Q: How can a nanobody grip a largely helical surface where charged and polar side chains lie among greasy ones?

A: It has to cover the nonpolar patches without stranding polar groups away from water. Here the surface belongs to a transposase IS200-like domain-containing protein from Bacteroidota. All structures and binding outcomes discussed are computational estimates, and none has been measured.

Q: The target sequence is: MFITCNSLQNGRNFTATIHQWKQCLTDNRCKDIIIECLQSMVHNKQLELNAFAIMNNHVHIIWQPLGVYPPAQIHSFFTNFTGKQIKNILALHQPTLLEELRFKNLNRVYQIWK

The starting nanobody is: QVQLQESGGGLVQAGGSLRLSCAVSGIIASLTIEYWYRQAPGKQRELVAIILRSGSTDYADSAKGRFTISRDNTKNTVYLQMDNLKPEDTAVYYCNAPGPYGSYWGQGTQVTVSS

Modelled complex:
């Protein structure tokens, strides 16, 4: 899925990959989580969204952080927020796939994004 | 800052119904996702239902067909309608919403289903 929202002139590239390249984003609800996160960040004036593409195992986003938000904080918010919500969707419908992403020797701690 | 407050719990006979409410207060920013969890004595907290900003919903197998999550954006309130309640539904029910600085949790509301 590829969508262009604004001019690409001043955007920053961001790429996030699912841990071990697992196909965790096949469920459209997981894609919706990503879209809703981006929409919320635009609404709250945290970033300007130029374009995005959501694959089943990774995303490409072109965005521009706004105001005093450093790019690293925007990156961390996106991955932490979407990772937690994607984990919850997987737990309901694809628990075997989610188990493949569990940190060894830790109970119920999962790595969604690389 | 966001605060969540559950209400509507109580004691009900098996087969009965309850509607839980989760009032959301604080900074006026639309929450994108809301959850209901529950925790029975001696058990881990488990996810019961999800509602996305779009209105799409999802449920744990134990809740499907009996529980309905909904949201009233004019009241900033999320509901869990629980029908055909069973003794195994006895638990403290929590609403939860993710936010920019971590998850927000309510303090919980007790649901007790007697046989």

With each chain numbered sequentially, rather than by an antibody scheme, where does the binder sit?

A: In CDR1, its I33 rests on target F81 and Q85, and its Y35 hydrogen-bonds to target Q85 and N88. CDR2 reaches target R29, E36, L92 and H93, while CDR3 lies against target F77, F81 and Q85.

Q: Would mutating the binder from T to P at position 32, Y to I at 35, L to I at 52 and S to G at 54 be expected to raise or lower predicted binding?

A: Lower it, most likely. The variant has no reliable docked arrangement. Isoleucine cannot make Y35's side-chain hydrogen bonds, and proline and glycine may reshape the loops, but no single mutation can be blamed.

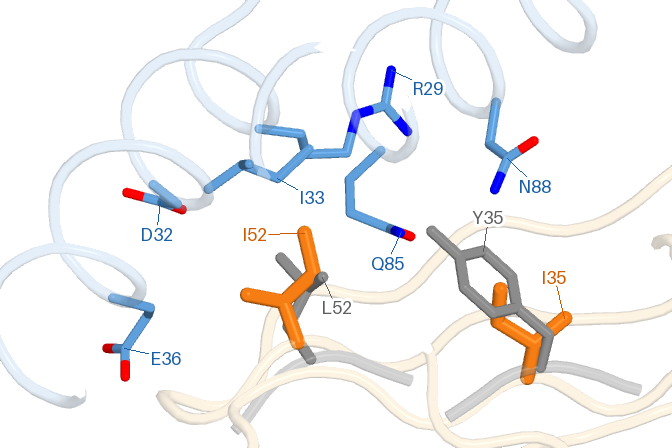
L to I at 52 and Y to I at 35 near target R29, E36, Q85 and N88, with old side chains gray, new ones orange and target residues blue. In every panel, a dashed line is a polar contact in that particular model; the text goes by what most predictions agree on, which may be fewer bonds.

Q: Is I to E at position 33 a predicted gain, loss or neutral change?

A: A large predicted loss, with no dependable binding mode. The isoleucine packs against target F81 and Q85. Glutamate would put a negative charge beside that aromatic ring and near target E36, which is probably costly.

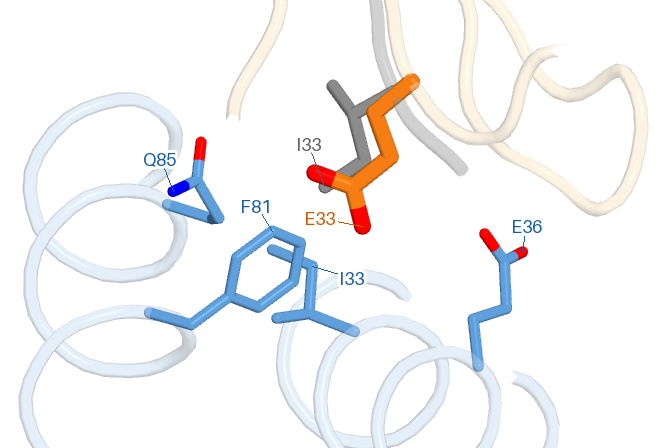
I to E at 33, overlaid on the earlier design's pose, with target I33, E36, F81 and Q85.

Q: Were the binder to carry R to Q at position 53, how would it fare?

A: Likely better. This CDR2 residue keeps its backbone hydrogen bond to target E36 and now also packs against it, while binder T57 gains a backbone hydrogen bond to target R29. The shorter, neutral side chain may let the loop settle closer. This becomes the best design so far.

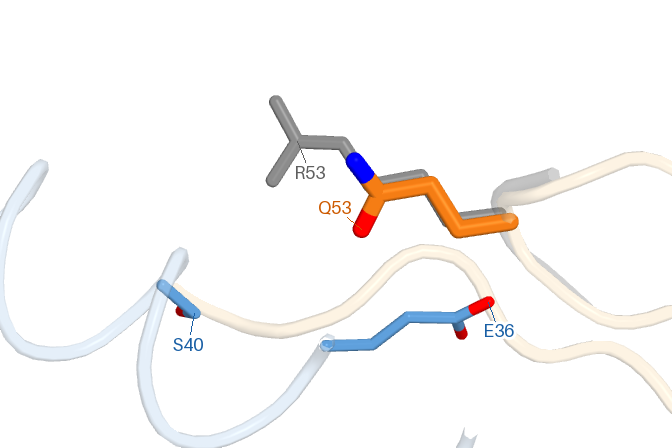
R to Q at 53 beside target E36 and S40.

Q: Relative to that design, is P to Y at position 100 expected to raise or lower binding?

A: Neither; predicted binding is about the same. In CDR3, tyrosine keeps proline's contact with target F77 and also reaches target Q46, apparently to little effect. The proline stays.

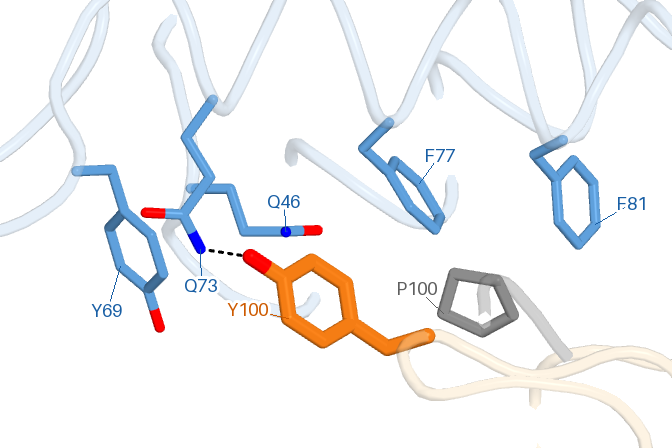
P to Y at 100 near target Q46, Y69, F77 and F81.

Q: How would you label I to M at position 33?

A: A large predicted loss. Isoleucine rests on target F81, whereas the methionine variant cannot be placed with confidence. Since methionine is also nonpolar, shape probably matters here: it and glutamate are both longer and lack isoleucine's branch next to the backbone.

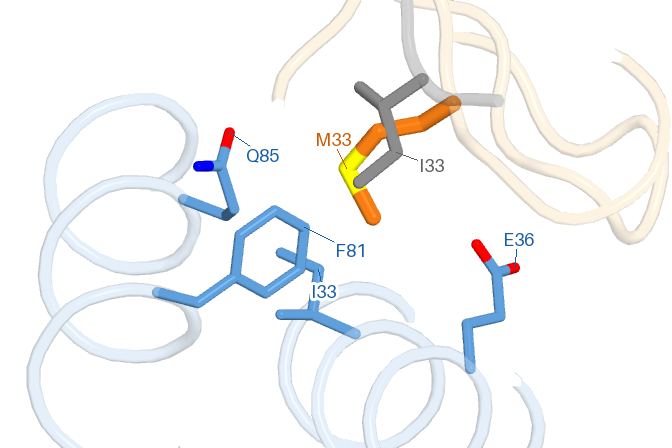
I to M at 33 with target I33, E36, F81 and Q85.

Q: How would a binder with T to A at position 57 fare?

A: Likely worse. The backbone hydrogen bond to target R29 disappears. Binder I33 gains contact with target Q85, but in CDR2, L52 leaves target R29, Q53 stops packing on target E36, and S54 loses its bond to E36. Alanine has the same backbone atoms, so the effect is presumably indirect, through loop shape.

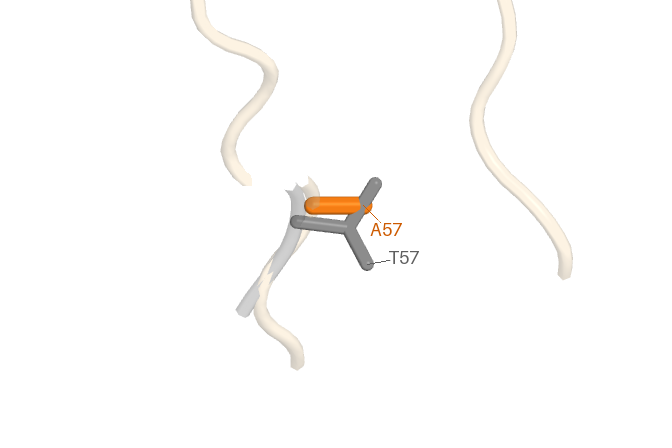
T to A at 57, with no target residue near enough to show.

Q: Would Y to R at position 59 be predicted to strengthen or weaken binding?

A: Probably neither. The tyrosine only grazes target L92 and H93, and arginine only grazes L92, so this CDR2 position seems peripheral. The mutation is not kept.

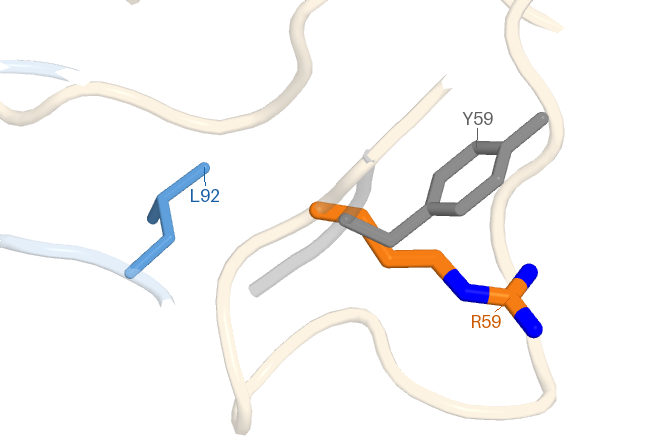
Y to R at 59 beside target L92.

Q: Gain, loss or neutral for L to I at position 31, S to T at 54, Y to F at 59 and P to R at 100?

A: A large predicted loss, leaving no trustworthy model of the complex. Binder L31 normally packs on target S40 and F81, and P100 on target F77. Altered branching or a new charge could disturb those contacts, but the causes cannot be separated.

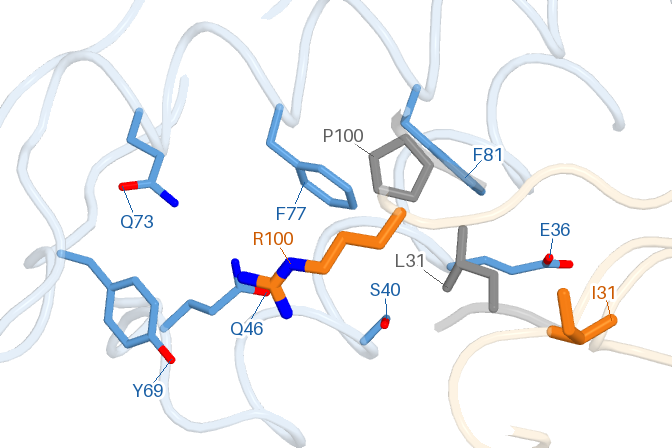
P to R at 100 and L to I at 31 near target E36, S40, F77 and F81.

Q: Suppose the binder carries D to L at position 58. How does it compare?

A: It is predicted to bind far better. In CDR2, aspartate forms a salt bridge with target R29 and a hydrogen bond with target H93. Leucine gives up both, but still packs on target R29, L92 and H93 and adds I89. Binder I50 also reaches target I89, and binder I33 meets target I33, although Q53 loses its backbone bond to target E36.

The likely lesson is that this spot is mainly hydrophobic. A carboxylate pays to shed its water, and a salt bridge need not repay that cost. This is now the best design so far.

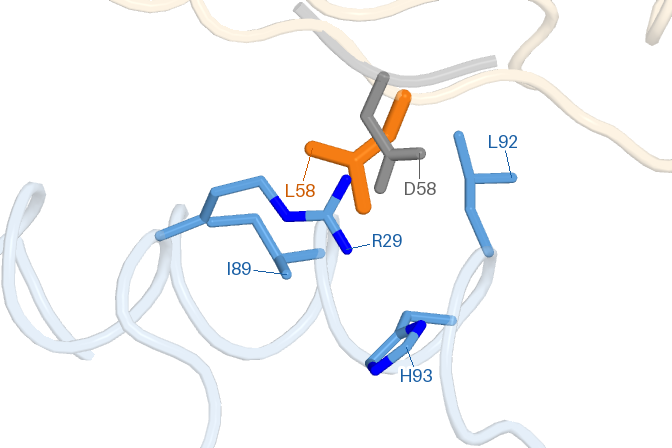
D to L at 58 among target R29, I89, L92 and H93.

Q: Is S to T at position 54 expected to raise or lower binding?

A: Neither, most likely. Serine now only brushes target D32 and E36, and threonine brushes D32, so the extra methyl has little to press on. Serine stays.

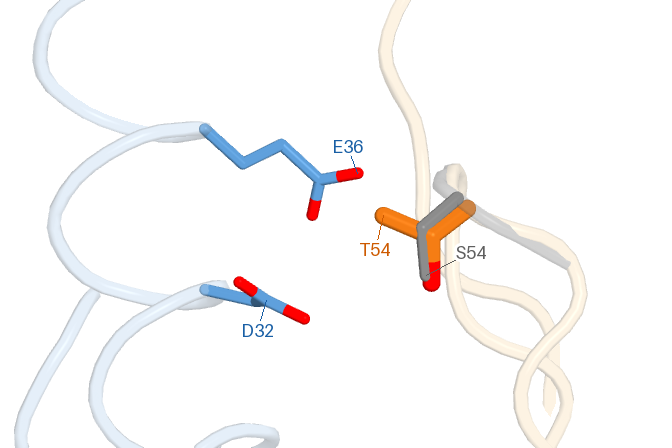
S to T at 54 near target D32 and E36.

Q: What label fits I to T at position 33, G to T at 99, P to Y at 100 and Y to L at 101?

A: A predicted gain. Binder T33 leaves target F81, keeps touching target I33 and hydrogen-bonds to target E36, including through the backbone. Threonine retains isoleucine's branching while adding a hydroxyl, which may explain why it is accommodated where glutamate and methionine are not.

Binder Y100 spreads from target F77 across S40, M41, Q46 and F81 and hydrogen-bonds to N44. Binder L101 packs on target Y69 and F77, where its predecessor has no stable contact, while position 99 still only skims target F81. Elsewhere, Y35 packs on target Q85, and Q53 and S54 hydrogen-bond to target Q39 and D32, respectively.

Tyrosine at 100 is neutral alone in an earlier background, so its wider reach may depend on its neighbours. No one mutation earns the credit, and all four carry forward into the best design so far.

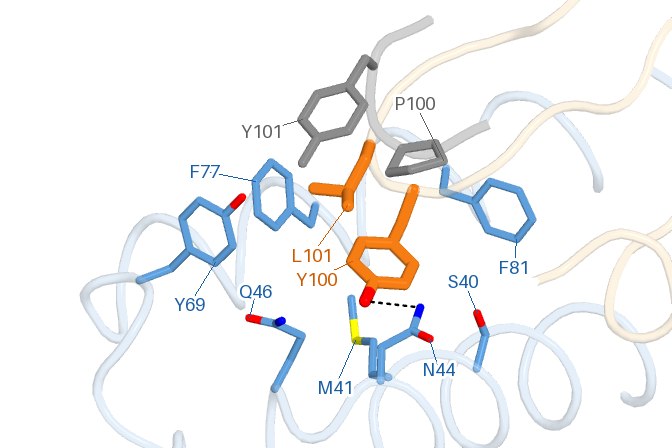
P to Y at 100 and Y to L at 101 against target S40, M41, N44, Q46, Y69, F77 and F81.

Q: How would the binder fare with S to L at position 54?

A: Likely on par. The hydrogen bond to target D32 goes, as does the one between binder Q53 and target Q39, suggesting that neither contributes much. The mutation is not adopted.

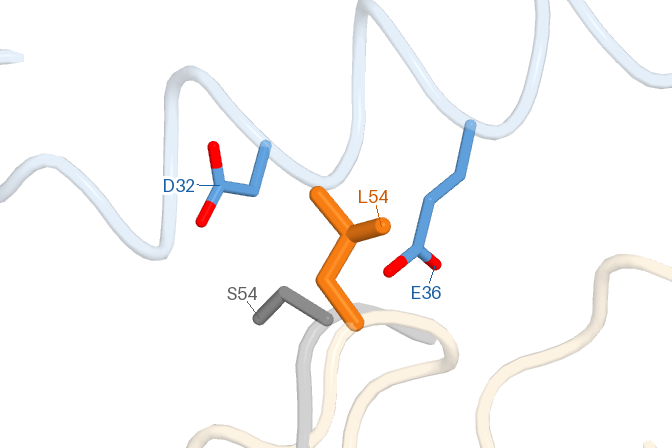
S to L at 54 near target D32 and E36.

Q: Would Y to F at position 100 be expected to raise or lower binding?

A: It would likely leave predicted binding unchanged. Phenylalanine covers the same target surface, touching N44 without the hydrogen bond, while binder Q53 stops packing on target E36. The ring seems to matter more than the hydroxyl. Tyrosine stays.

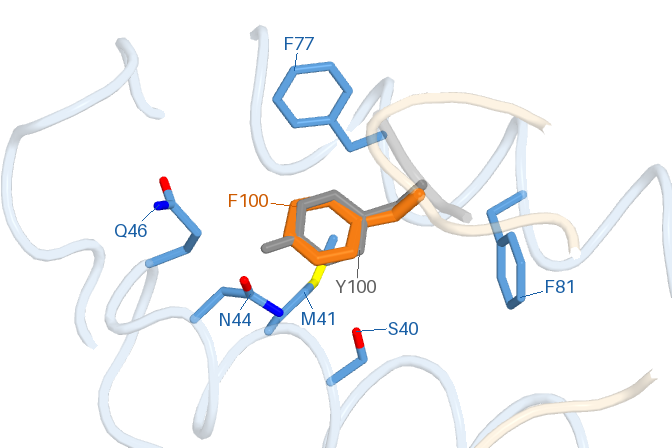
Y to F at 100 among target S40, M41, N44, Q46, F77 and F81.

Q: Gain, loss or neutral for Y to N at position 35, Q to E at 53, S to A at 54 and Y to F at 100?

A: Neutral, by prediction. These binder positions lose their hydrogen bonds to target Q85 and N88, Q39, D32 and N44, respectively. Yet E53 still packs on target E36, and F100 preserves the ring's coverage. Those bonds look dispensable here, although opposing effects could cancel. None of these mutations is kept.

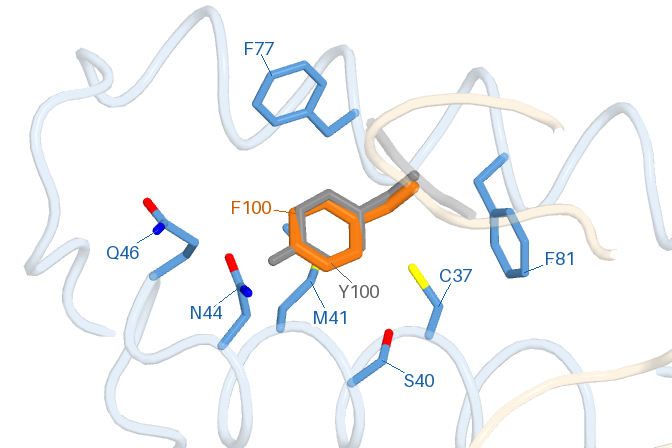
Y to F at 100 with target S40, M41, N44, Q46, F77 and F81.

Q: Were the binder to carry Y to E at position 59, how would it do?

A: Likely about as well. Both side chains make only glancing contact with target L92, so this edge position appears to tolerate either charge. Tyrosine stays.

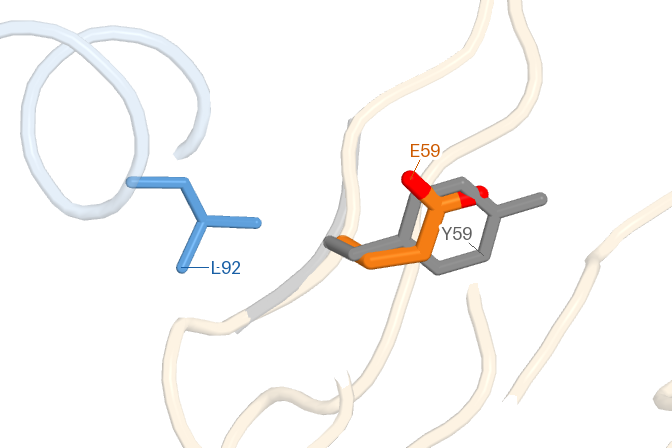
Y to E at 59 beside target L92.

Q: Are I to M at position 27, Y to F at 35, L to F at 58 and P to F at 98 together predicted to raise or lower binding?

A: Lower it sharply, most likely, and no convincing pose emerges. Binder I27 has no lasting contact and Y35 bonds to target Q85 and N88. Binder L58 fits against target I89 and L92, and P98 against target F81 and Q85. Bulky rings might crowd those last two sites, but this variant cannot isolate the cause.

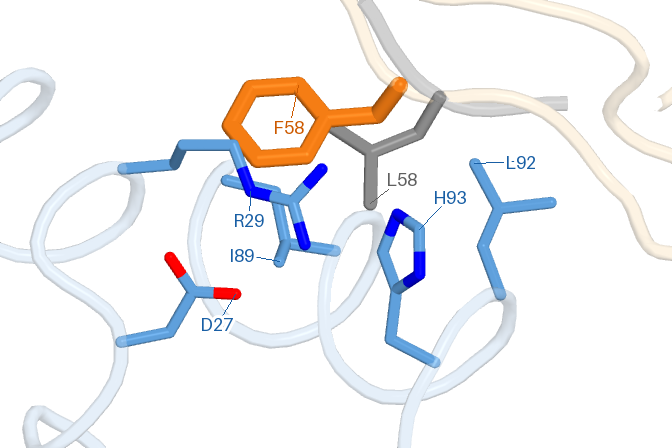
L to F at 58 among target R29, I89, L92 and H93.

Q: How would you label T to E at position 57?

A: Neutral, as modelled. Glutamate keeps the backbone hydrogen bond to target R29, so threonine itself is not required. The contacts do not explain why glutamate preserves it when alanine does not. Threonine stays.

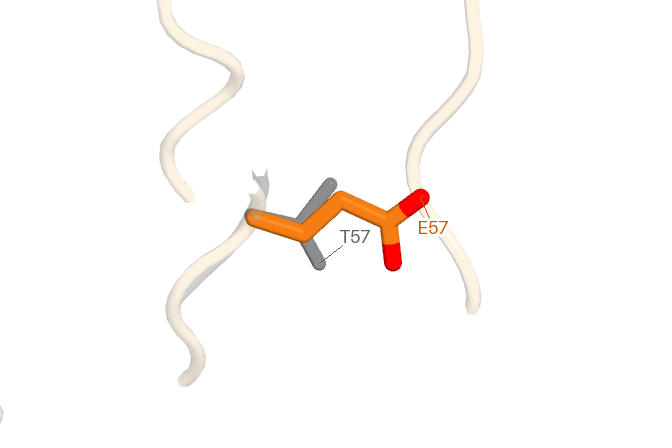
T to E at 57, with no target residue within drawing range.

Q: How would a binder with L to E at position 31 compare?

A: Likely on par. In this design the CDR1 leucine only skims target E36, as does glutamate, so the charge probably stays in water. Binder Q53 loses its packing on target E36, and the mutation is not kept.

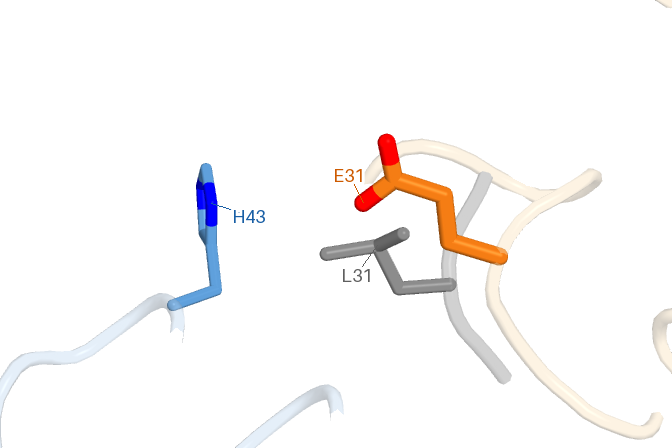
L to E at 31 near target H43.

Q: Is L to V at position 101 expected to raise or lower binding?

A: Neither, most likely. The shorter valine loses target Y69 but holds on to F77, suggesting that the Y69 contact adds little. Leucine stays.

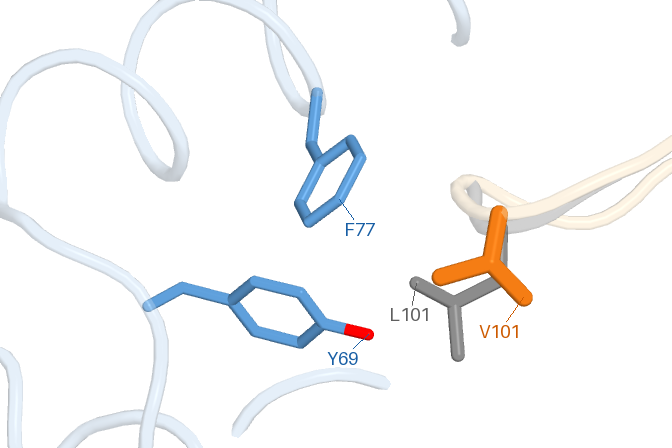
L to V at 101 beside target Y69 and F77.

Q: Which design is best overall?

A: The one with I to T at 33, R to Q at 53, D to L at 58, G to T at 99, P to Y at 100 and Y to L at 101. Its interface is confidently modelled, and it is predicted to bind far better than the start.

Its sequence is: QVQLQESGGGLVQAGGSLRLSCAVSGIIASLTTEYWYRQAPGKQRELVAIILQSGSTLYADSAKGRFTISRDNTKNTVYLQMDNLKPEDTAVYYCNAPTYLGSYWGQGTQVTVSS

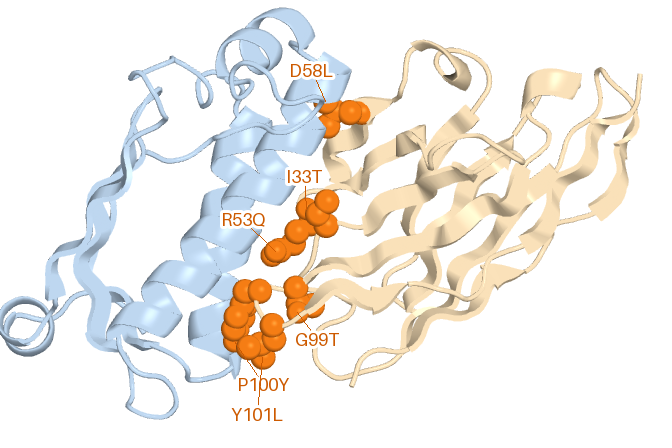
The final complex, with the target pale blue, the binder pale orange and side chains that differ from the start as orange spheres.

Q: What does this target want from a binder?

A: The predictions favor covering two nonpolar patches. Around target I89 and L92, the clearest preference is leucine over aspartate at binder position 58, supported by binder L47 and I50. Around target F77 and F81, they favor an aromatic ring at 100, flanked by P98 and a branched nonpolar residue at 101, though the benefit appears only in combination.

Between the patches, they favor a compact, branched side chain at binder position 33, glutamine over arginine at 53, and a residue at 57 that preserves the backbone bond to target R29. Binder positions 54 and 59 look permissive, as does 31 in the final design, and several side-chain hydrogen bonds seem optional. The predictions argue against glutamate or methionine at 33, alanine at 57 and, less certainly, bulky rings at 58 and 98 together.